The target is a thioesterase domain-containing protein from Veillonella montpellierensis, possibly just one domain of it. Its binding site spans the edge and face of a sheet, a neighbouring helix and several charged loops. The binder was a 63-residue miniprotein with an extended N-terminal loop followed by two helices. Nothing here was measured: the structures and outcomes all come from computation.

Target sequence: MNLLEGLDIQYARLEDDAFESCMKLGSFHAQPFGYLNGGATLAFAEIVGGMMSTAYLEQHRPDEKLMAVGQTVTAQHVNPKQSTGYLYAYGELIKHGKRTHVWSIRMVDENDQLISYITAVNAIIPRKG

Starting binder: PRRPRYKFFSLTPAYLDYLEARERRRRARGDDDDDADEEVERALSRFMSAVKANRKANEEAEK

Predicted structure:
């Protein structure tokens, strides 16, 4: 089982430049005392950001044969959450340059309380590497 | 999921297929890896179809 399979990420409302997603939380996502591990939240953001950049590139620049590679993920963890229920992600593509995508991602709980605010930067490079 | 208005899908299998095809292409040798290139394009096409299916289903749920 790899990380993408183990995180249990689901997707809804996929637009060219925005998304809603969720990660179903369990013991796999927990730090030792049962709270959601901030690292799992960062992994969620990097995976969904990379996937959404890949979709954007194929929709808008298919002939260029590009891929998106995670460059930077920055997080502000502003509230704790138990590793139960769901973490919801609301993403927006705030910059789509020739060589860089920047995603803004709000991670919220079931009550729309902000848990983490994330900026994910993807580098855009040729697929042949 | 807590928000039943939208339908949530796993896209992980299709995205993993794309990532795996991309890795096989990266490891391929020589100029005669047209099969590896074709595999990436087919996996990417299937991934995009899954994305579009998600979009269509959620557009219909909004109506």
């Amino acid at each position: 089982m790899n990380l993408l399979e183990g995180l249990d990420i689901q997707y809804a409302r996929l637009e060219d430049d925005a998304f809603e997603s969720c990660m179903k939380l369990g013991s796999f996502h927990a730090q030792p005392f049962g709270y959601l591990n901030g690292g799992a939240t960062l992994a969620f953001a990097e995976i969904v950001g990379g996937m959404m950049s890949t979709a954007y590139l194929e929709q808008h620049r298919p002939d260029e044969k590009l891929m998106a590679v995670g460059q930077t993920v920055t997080a502000q963890h502003v509230n704790p959450k138990q590793s139960t229920g769901y973490l919801y992600a609301y993403g927006e593509l705030i910059k789509h340059g020739k060589r860089t995508h920047v995603w803004s991602i709000r991670m919220v709980d079931e009550n729309d309380q902000l848990i983490s605010y994330i900026t994910a930067v993807n580098a855009i490079i040729p697929r042949k590497g | 999921p807590r928000r039943p208005r939208y339908k949530f899908f796993s896209l992980t299998p299709a995205y993993l297929d794309y990532l795996e095809a991309r890795e096989r292409r990266r490891r391929a040798r020589g100029d005669d890896d047209d099969d590896a290139d074709e595999e990436v394009e087919r996996a990417l096409s299937r991934f995009m179809s899954a994305v579009k299916a998600n979009r269509k289903a959620n557009e219909e749920a909004e109506k």

The first variant combined Y6R and F8W in the binder's N-terminal loop. Y6 had rested against target R13, while F8 lay among target Q10, Y11, A12, E20, S21, C22 and Y88. Predicted binding was stronger, and the pair became the current lead. R6 kept the contact with R13 despite their like charges, reached A12 and formed a salt bridge with target E20. W8 covered much the same patch as F8. Both the charge pairing and the broader ring could have helped, but their shares cannot be separated.

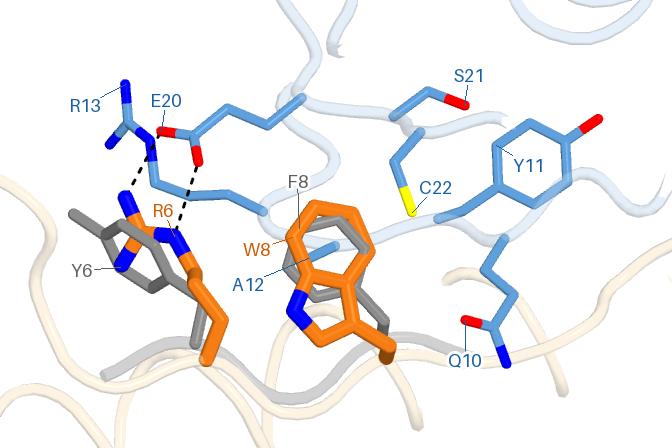
Y6R and F8W beside target Q10 to R13 and E20 to C22, with old side chains gray, new ones orange and target residues blue. Throughout, dashed lines are the polar contacts of just the one model drawn; the text counts only contacts that most of the models share.

Next door, F9Y added a hydroxyl to a binder residue whose backbone was hydrogen-bonded to that of target Y11. The result was weaker predicted binding. The backbone bond survived and the hydroxyl found no steady partner, while binder N54 lost its hydrogen bond to the backbone of target L14. These contacts offer no clear explanation.

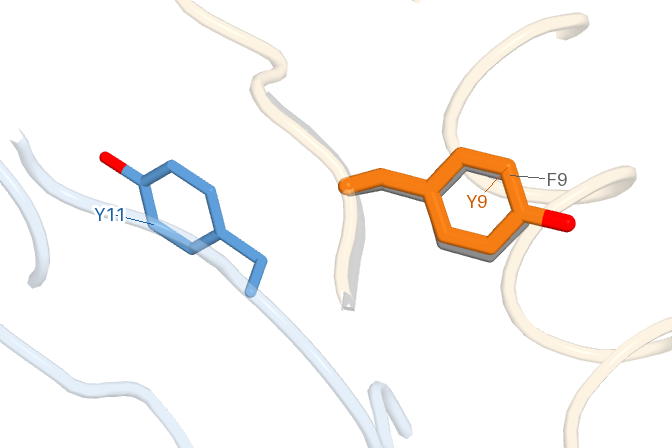
F9Y beside target Y11.

R6D reversed the charge of the binder arginine that touched target A12 and R13 and paired with E20. Predicted binding was essentially unchanged, and the lead kept R6. The short aspartate made no lasting contact, but binder R2 gained interactions with target Y88, Y90 and D109, which may have compensated.

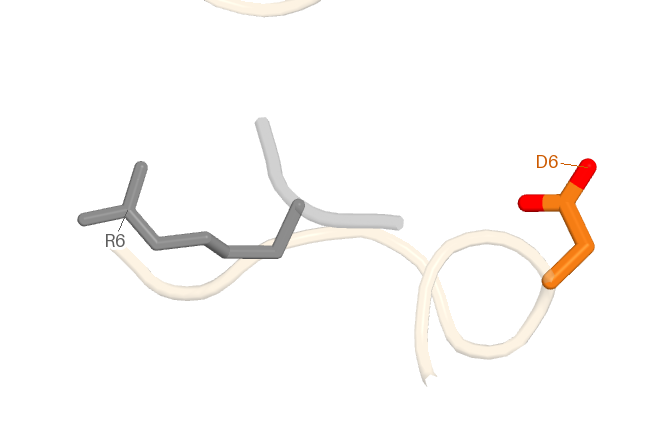
R6D, with the old binder laid onto the new pose and no target residue near enough to draw.

Near the end of the second helix, E62A trimmed a glutamate that only grazed target R13. This made no real difference to predicted binding and was not kept. Alanine had no steady contact with the target, and there had probably been little to lose.

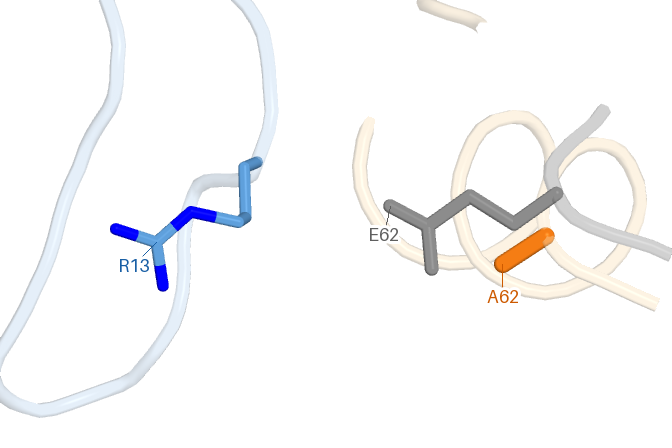
E62A near target R13.

F9M replaced the binder's ring with a flexible, nonpolar chain at the position backbone-bonded to target Y11. Predicted binding became stronger, making this the current lead. The backbone bond remained, and binder P1 and R3 gained hydrogen bonds with target Y88 and the backbone of D109, respectively. Methionine may have let the loop settle better than either aromatic residue did. The N54 bond to target L14 vanished here too, so its loss alone is unlikely to explain F9Y.

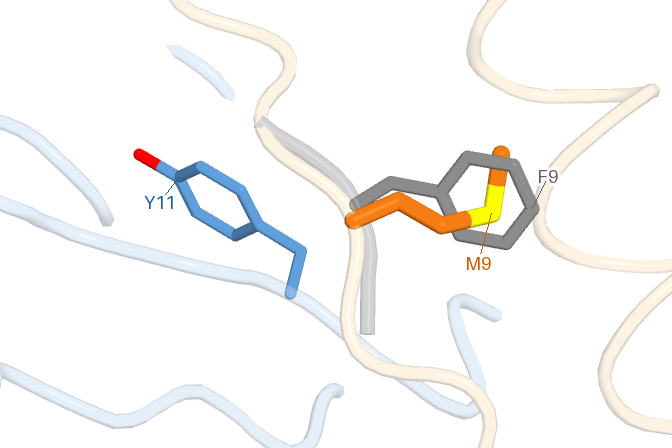
F9M beside target Y11.

K52P put proline into the binder's second helix, where lysine had only brushed target Q59. Predicted binding was far weaker. Proline made no steady contact, the binder shifted on the target, and R6 came away from target A12 and R13. Proline lacks the amide hydrogen needed for helical hydrogen bonding, so it probably distorted the helix. A residue can matter structurally while contributing almost no contact.

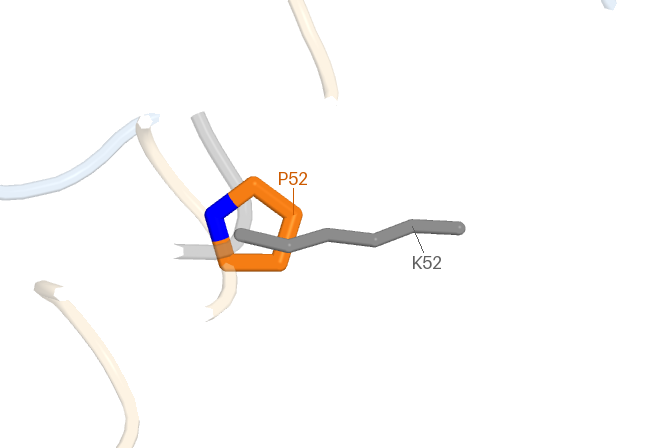
K52P, with the old binder laid onto the shifted pose and no target residue within drawing range.

One turn earlier, M48F changed a binder methionine that lay against A55 and E58 of the target helix. The variant had weaker predicted binding. Phenylalanine kept those neighbours and reached Q59, but the binder's distant loop lost contacts with target R13, Y88 and D109. The rigid ring may have altered how the whole binder sat.

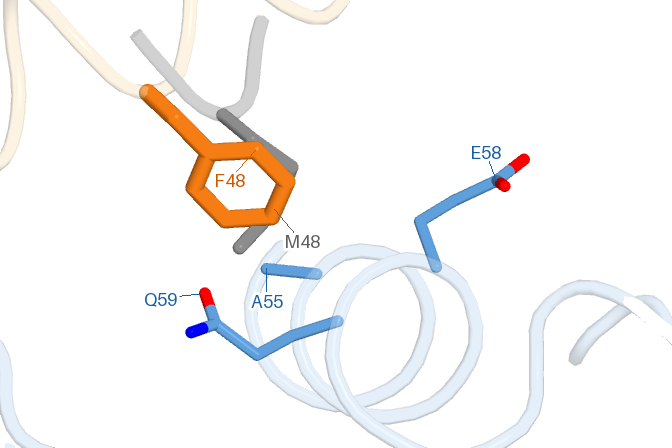
M48F against target A55, E58 and Q59.

R25I and E62D were tried together. In the current lead, R25 of the first helix lay against target K128 and hydrogen-bonded to its backbone, while E62 now formed a salt bridge with target R13. Predicted binding stayed about level, and neither mutation was retained. I25 touched target R127 and K128 without the hydrogen bond, D62 preserved the salt bridge, and binder D33 paired with K128. Gains and losses may have cancelled.

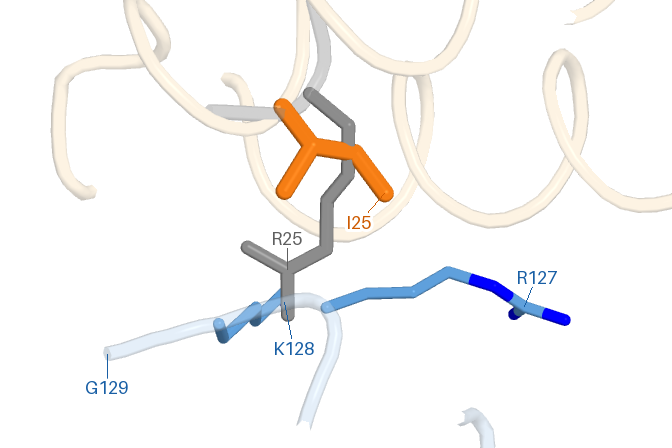
R25I beside target R127, K128 and G129.

At the binder's N-terminus, P1S replaced a proline whose backbone hydrogen-bonded to target Y88. Predicted binding hardly moved, so proline stayed. Serine made no stable contact, and binder R3 lost its hydrogen bond to target Y90, suggesting that neither bond was essential.

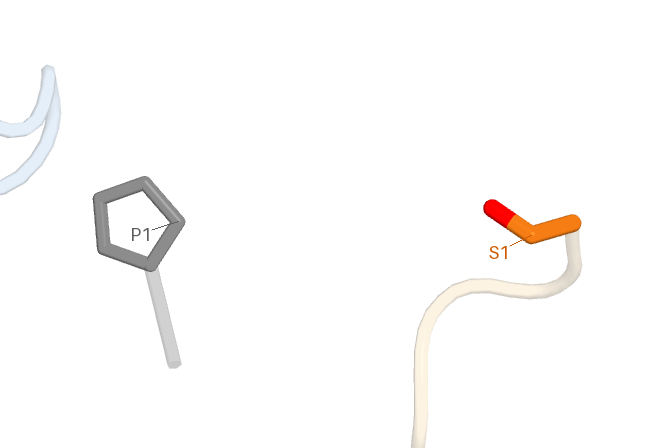
P1S, with the old binder laid onto the new pose and no target residue close enough to show.

P1D and R55E introduced acids at distant parts of the binder. P1 had bonded to target Y88, while R55, on the second helix, had touched target L14 and E15, bonded to the L14 backbone and formed a salt bridge with D16. Together they gave weaker predicted binding. Neither new residue held on to the target. Repulsion between binder E55 and target E15 and D16 is a plausible cause, although neither mutation was tested alone.

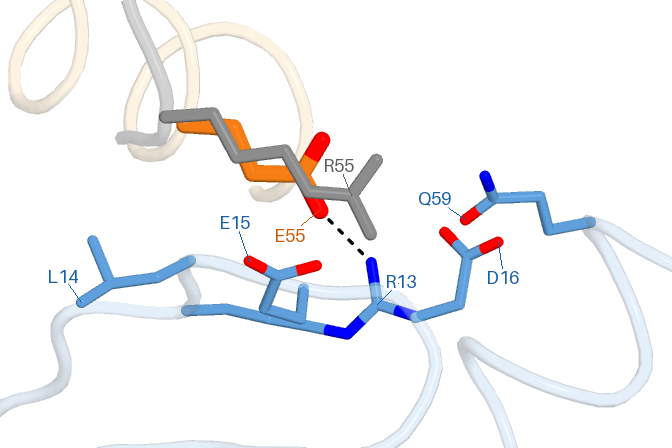
R55E near target R13, L14, E15, D16 and Q59.

P1W placed a large ring at the binder's tip, again replacing the proline bonded to target Y88. Predicted binding was much as before, and the lead was unchanged. Tryptophan settled against target N111 and D112, while binder R3 lost its salt bridge with D112. One interaction seems to have been traded for another.

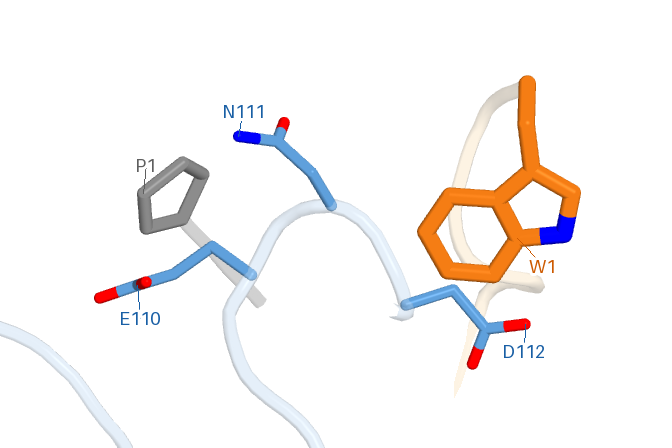
P1W near target E110, N111 and D112, with the old binder laid onto the new pose.

R25F changed the binder arginine that rested on target K128 and bonded to its backbone. Stronger predicted binding made this variant the current lead. Phenylalanine lay against target R127 and K128, with its own backbone hydrogen-bonded to K128. Binder D33 and D37 gained salt bridges with target K128 and K65, respectively. An aromatic face suits long, positively charged side chains, and removing arginine may have eased repulsion. Isoleucine had also removed the charge without a net gain, which hints that the ring mattered, though E62D clouds that comparison.

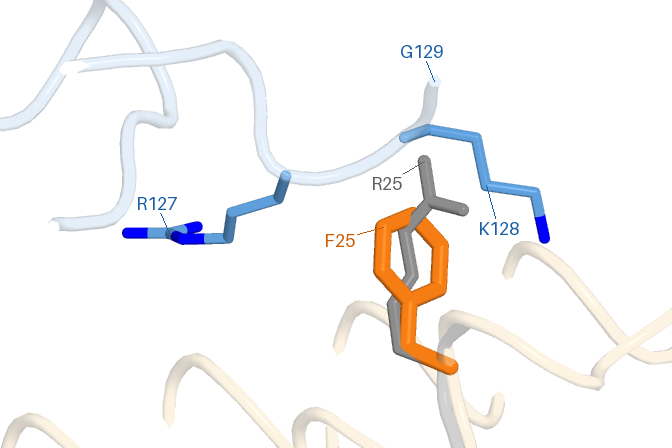
R25F against target R127, K128 and G129.

R6E revisited the binder arginine that touched target A12 and R13 and paired with E20. Predicted binding came out weaker. Glutamate found no steady partner, and binder R3 lost contacts with target Y88, Y90 and D109 as R2 moved in. Aspartate had also given up the salt bridge but was tolerated in an earlier lead, so the cost probably depended on how the surrounding loop rearranged.

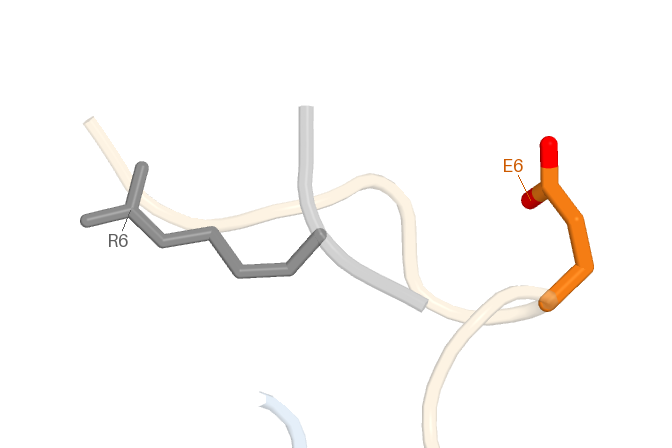
R6E, with the old binder laid onto the new pose and no target residue near enough to include.

In the second helix, L44Y enlarged a binder leucine that sat against target E58. This left predicted binding far weaker. Tyrosine still touched E58 and added a hydrogen bond to the backbone of target A55. However, binder F47 lost target T54, and binder R22 lost its bond to the backbone of target A68. The ring was probably too bulky to fit without displacing its neighbours.

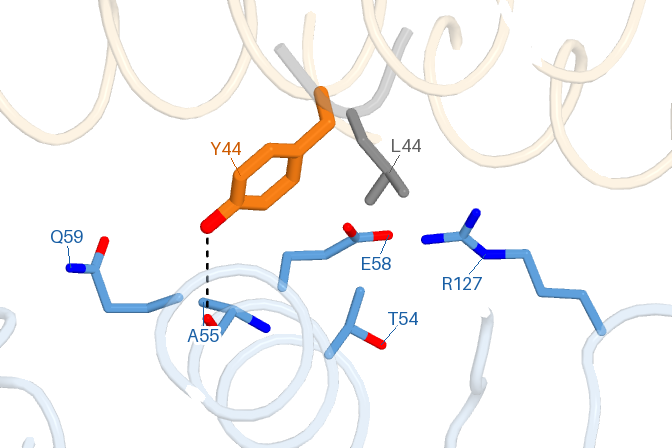
L44Y among target T54, A55, E58, Q59 and R127.

R2N shortened a binder loop residue that hydrogen-bonded to target Q10 and rested on Y86. No appreciable change in predicted binding followed, and arginine was kept. Asparagine only skimmed target Y88, against which binder P1 now lay. The tip of the loop appeared able to swap contacts at little cost.

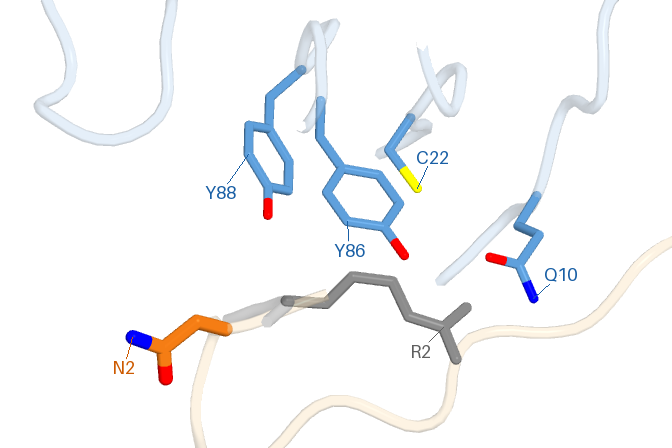
R2N near target Q10, C22, Y86 and Y88.

L44F replaced the binder leucine beside target E58 with a ring lacking tyrosine's hydroxyl. Predicted binding was much weaker. Phenylalanine touched target A55, E58 and Q59, but the binder lost its Y15 and R22 hydrogen bonds to the backbones of target M51 and A68. Since both aromatic residues were so costly, ring size and shape are a likelier cause than the hydroxyl.

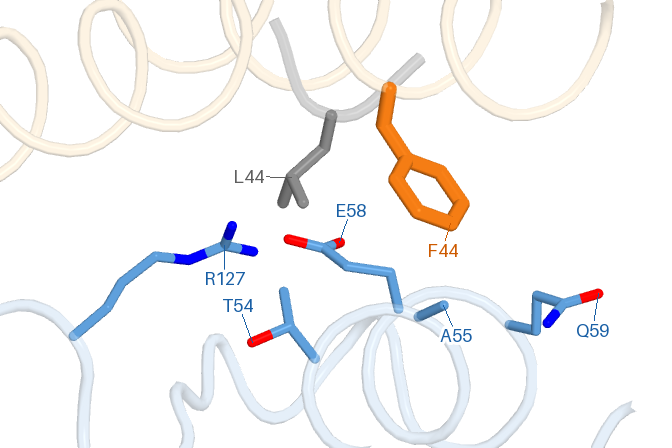
L44F among target T54, A55, E58, Q59 and R127.

The best design overall was the R25F variant, which also carried Y6R, F8W and F9M. Its predicted binding was far stronger than that of the starting binder, and its interface was modelled with confidence.

Final binder: PRRPRRKWMSLTPAYLDYLEARERFRRARGDDDDDADEEVERALSRFMSAVKANRKANEEAEK

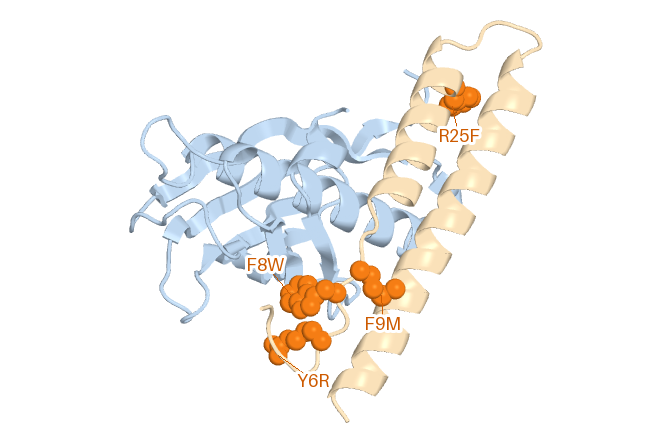
The final complex, with the target pale blue, the binder pale orange and the side chains that differ from the start shown as orange spheres.

For this target, the predictions favor a binder loop running along the sheet, with a broad aromatic residue at position 8 over target Q10 to A12, C22 and Y88. Position 9 pairs through its backbone with target Y11, and methionine suited it better than the rings tried. Arginine at binder position 6 can reach target E20, although that salt bridge was not always needed.

Along the target helix, the modelled interface rests on binder L11, Y15, Y18 and F47 around target M51 to A55, with binder T12 and L16 on target L4 and E5. These were never mutated, so their importance is inferred from contacts. Beside target E58, the predictions favor nonaromatic, hydrophobic side chains, namely binder L44 and M48. At the edges they favor phenylalanine at position 25 against target R127 and K128, binder acids facing target K65, R127 and K128, and probably a positive charge at position 55 near target D16.

Binder positions 1, 2 and 62 appeared fairly tolerant. The predictions argue against rings at 44 and 48, proline at 52, glutamate at 6, and the combination of acids at 1 and 55. Above all, they favor side chains that fit without disturbing the rest of the interface over those that merely add local contacts.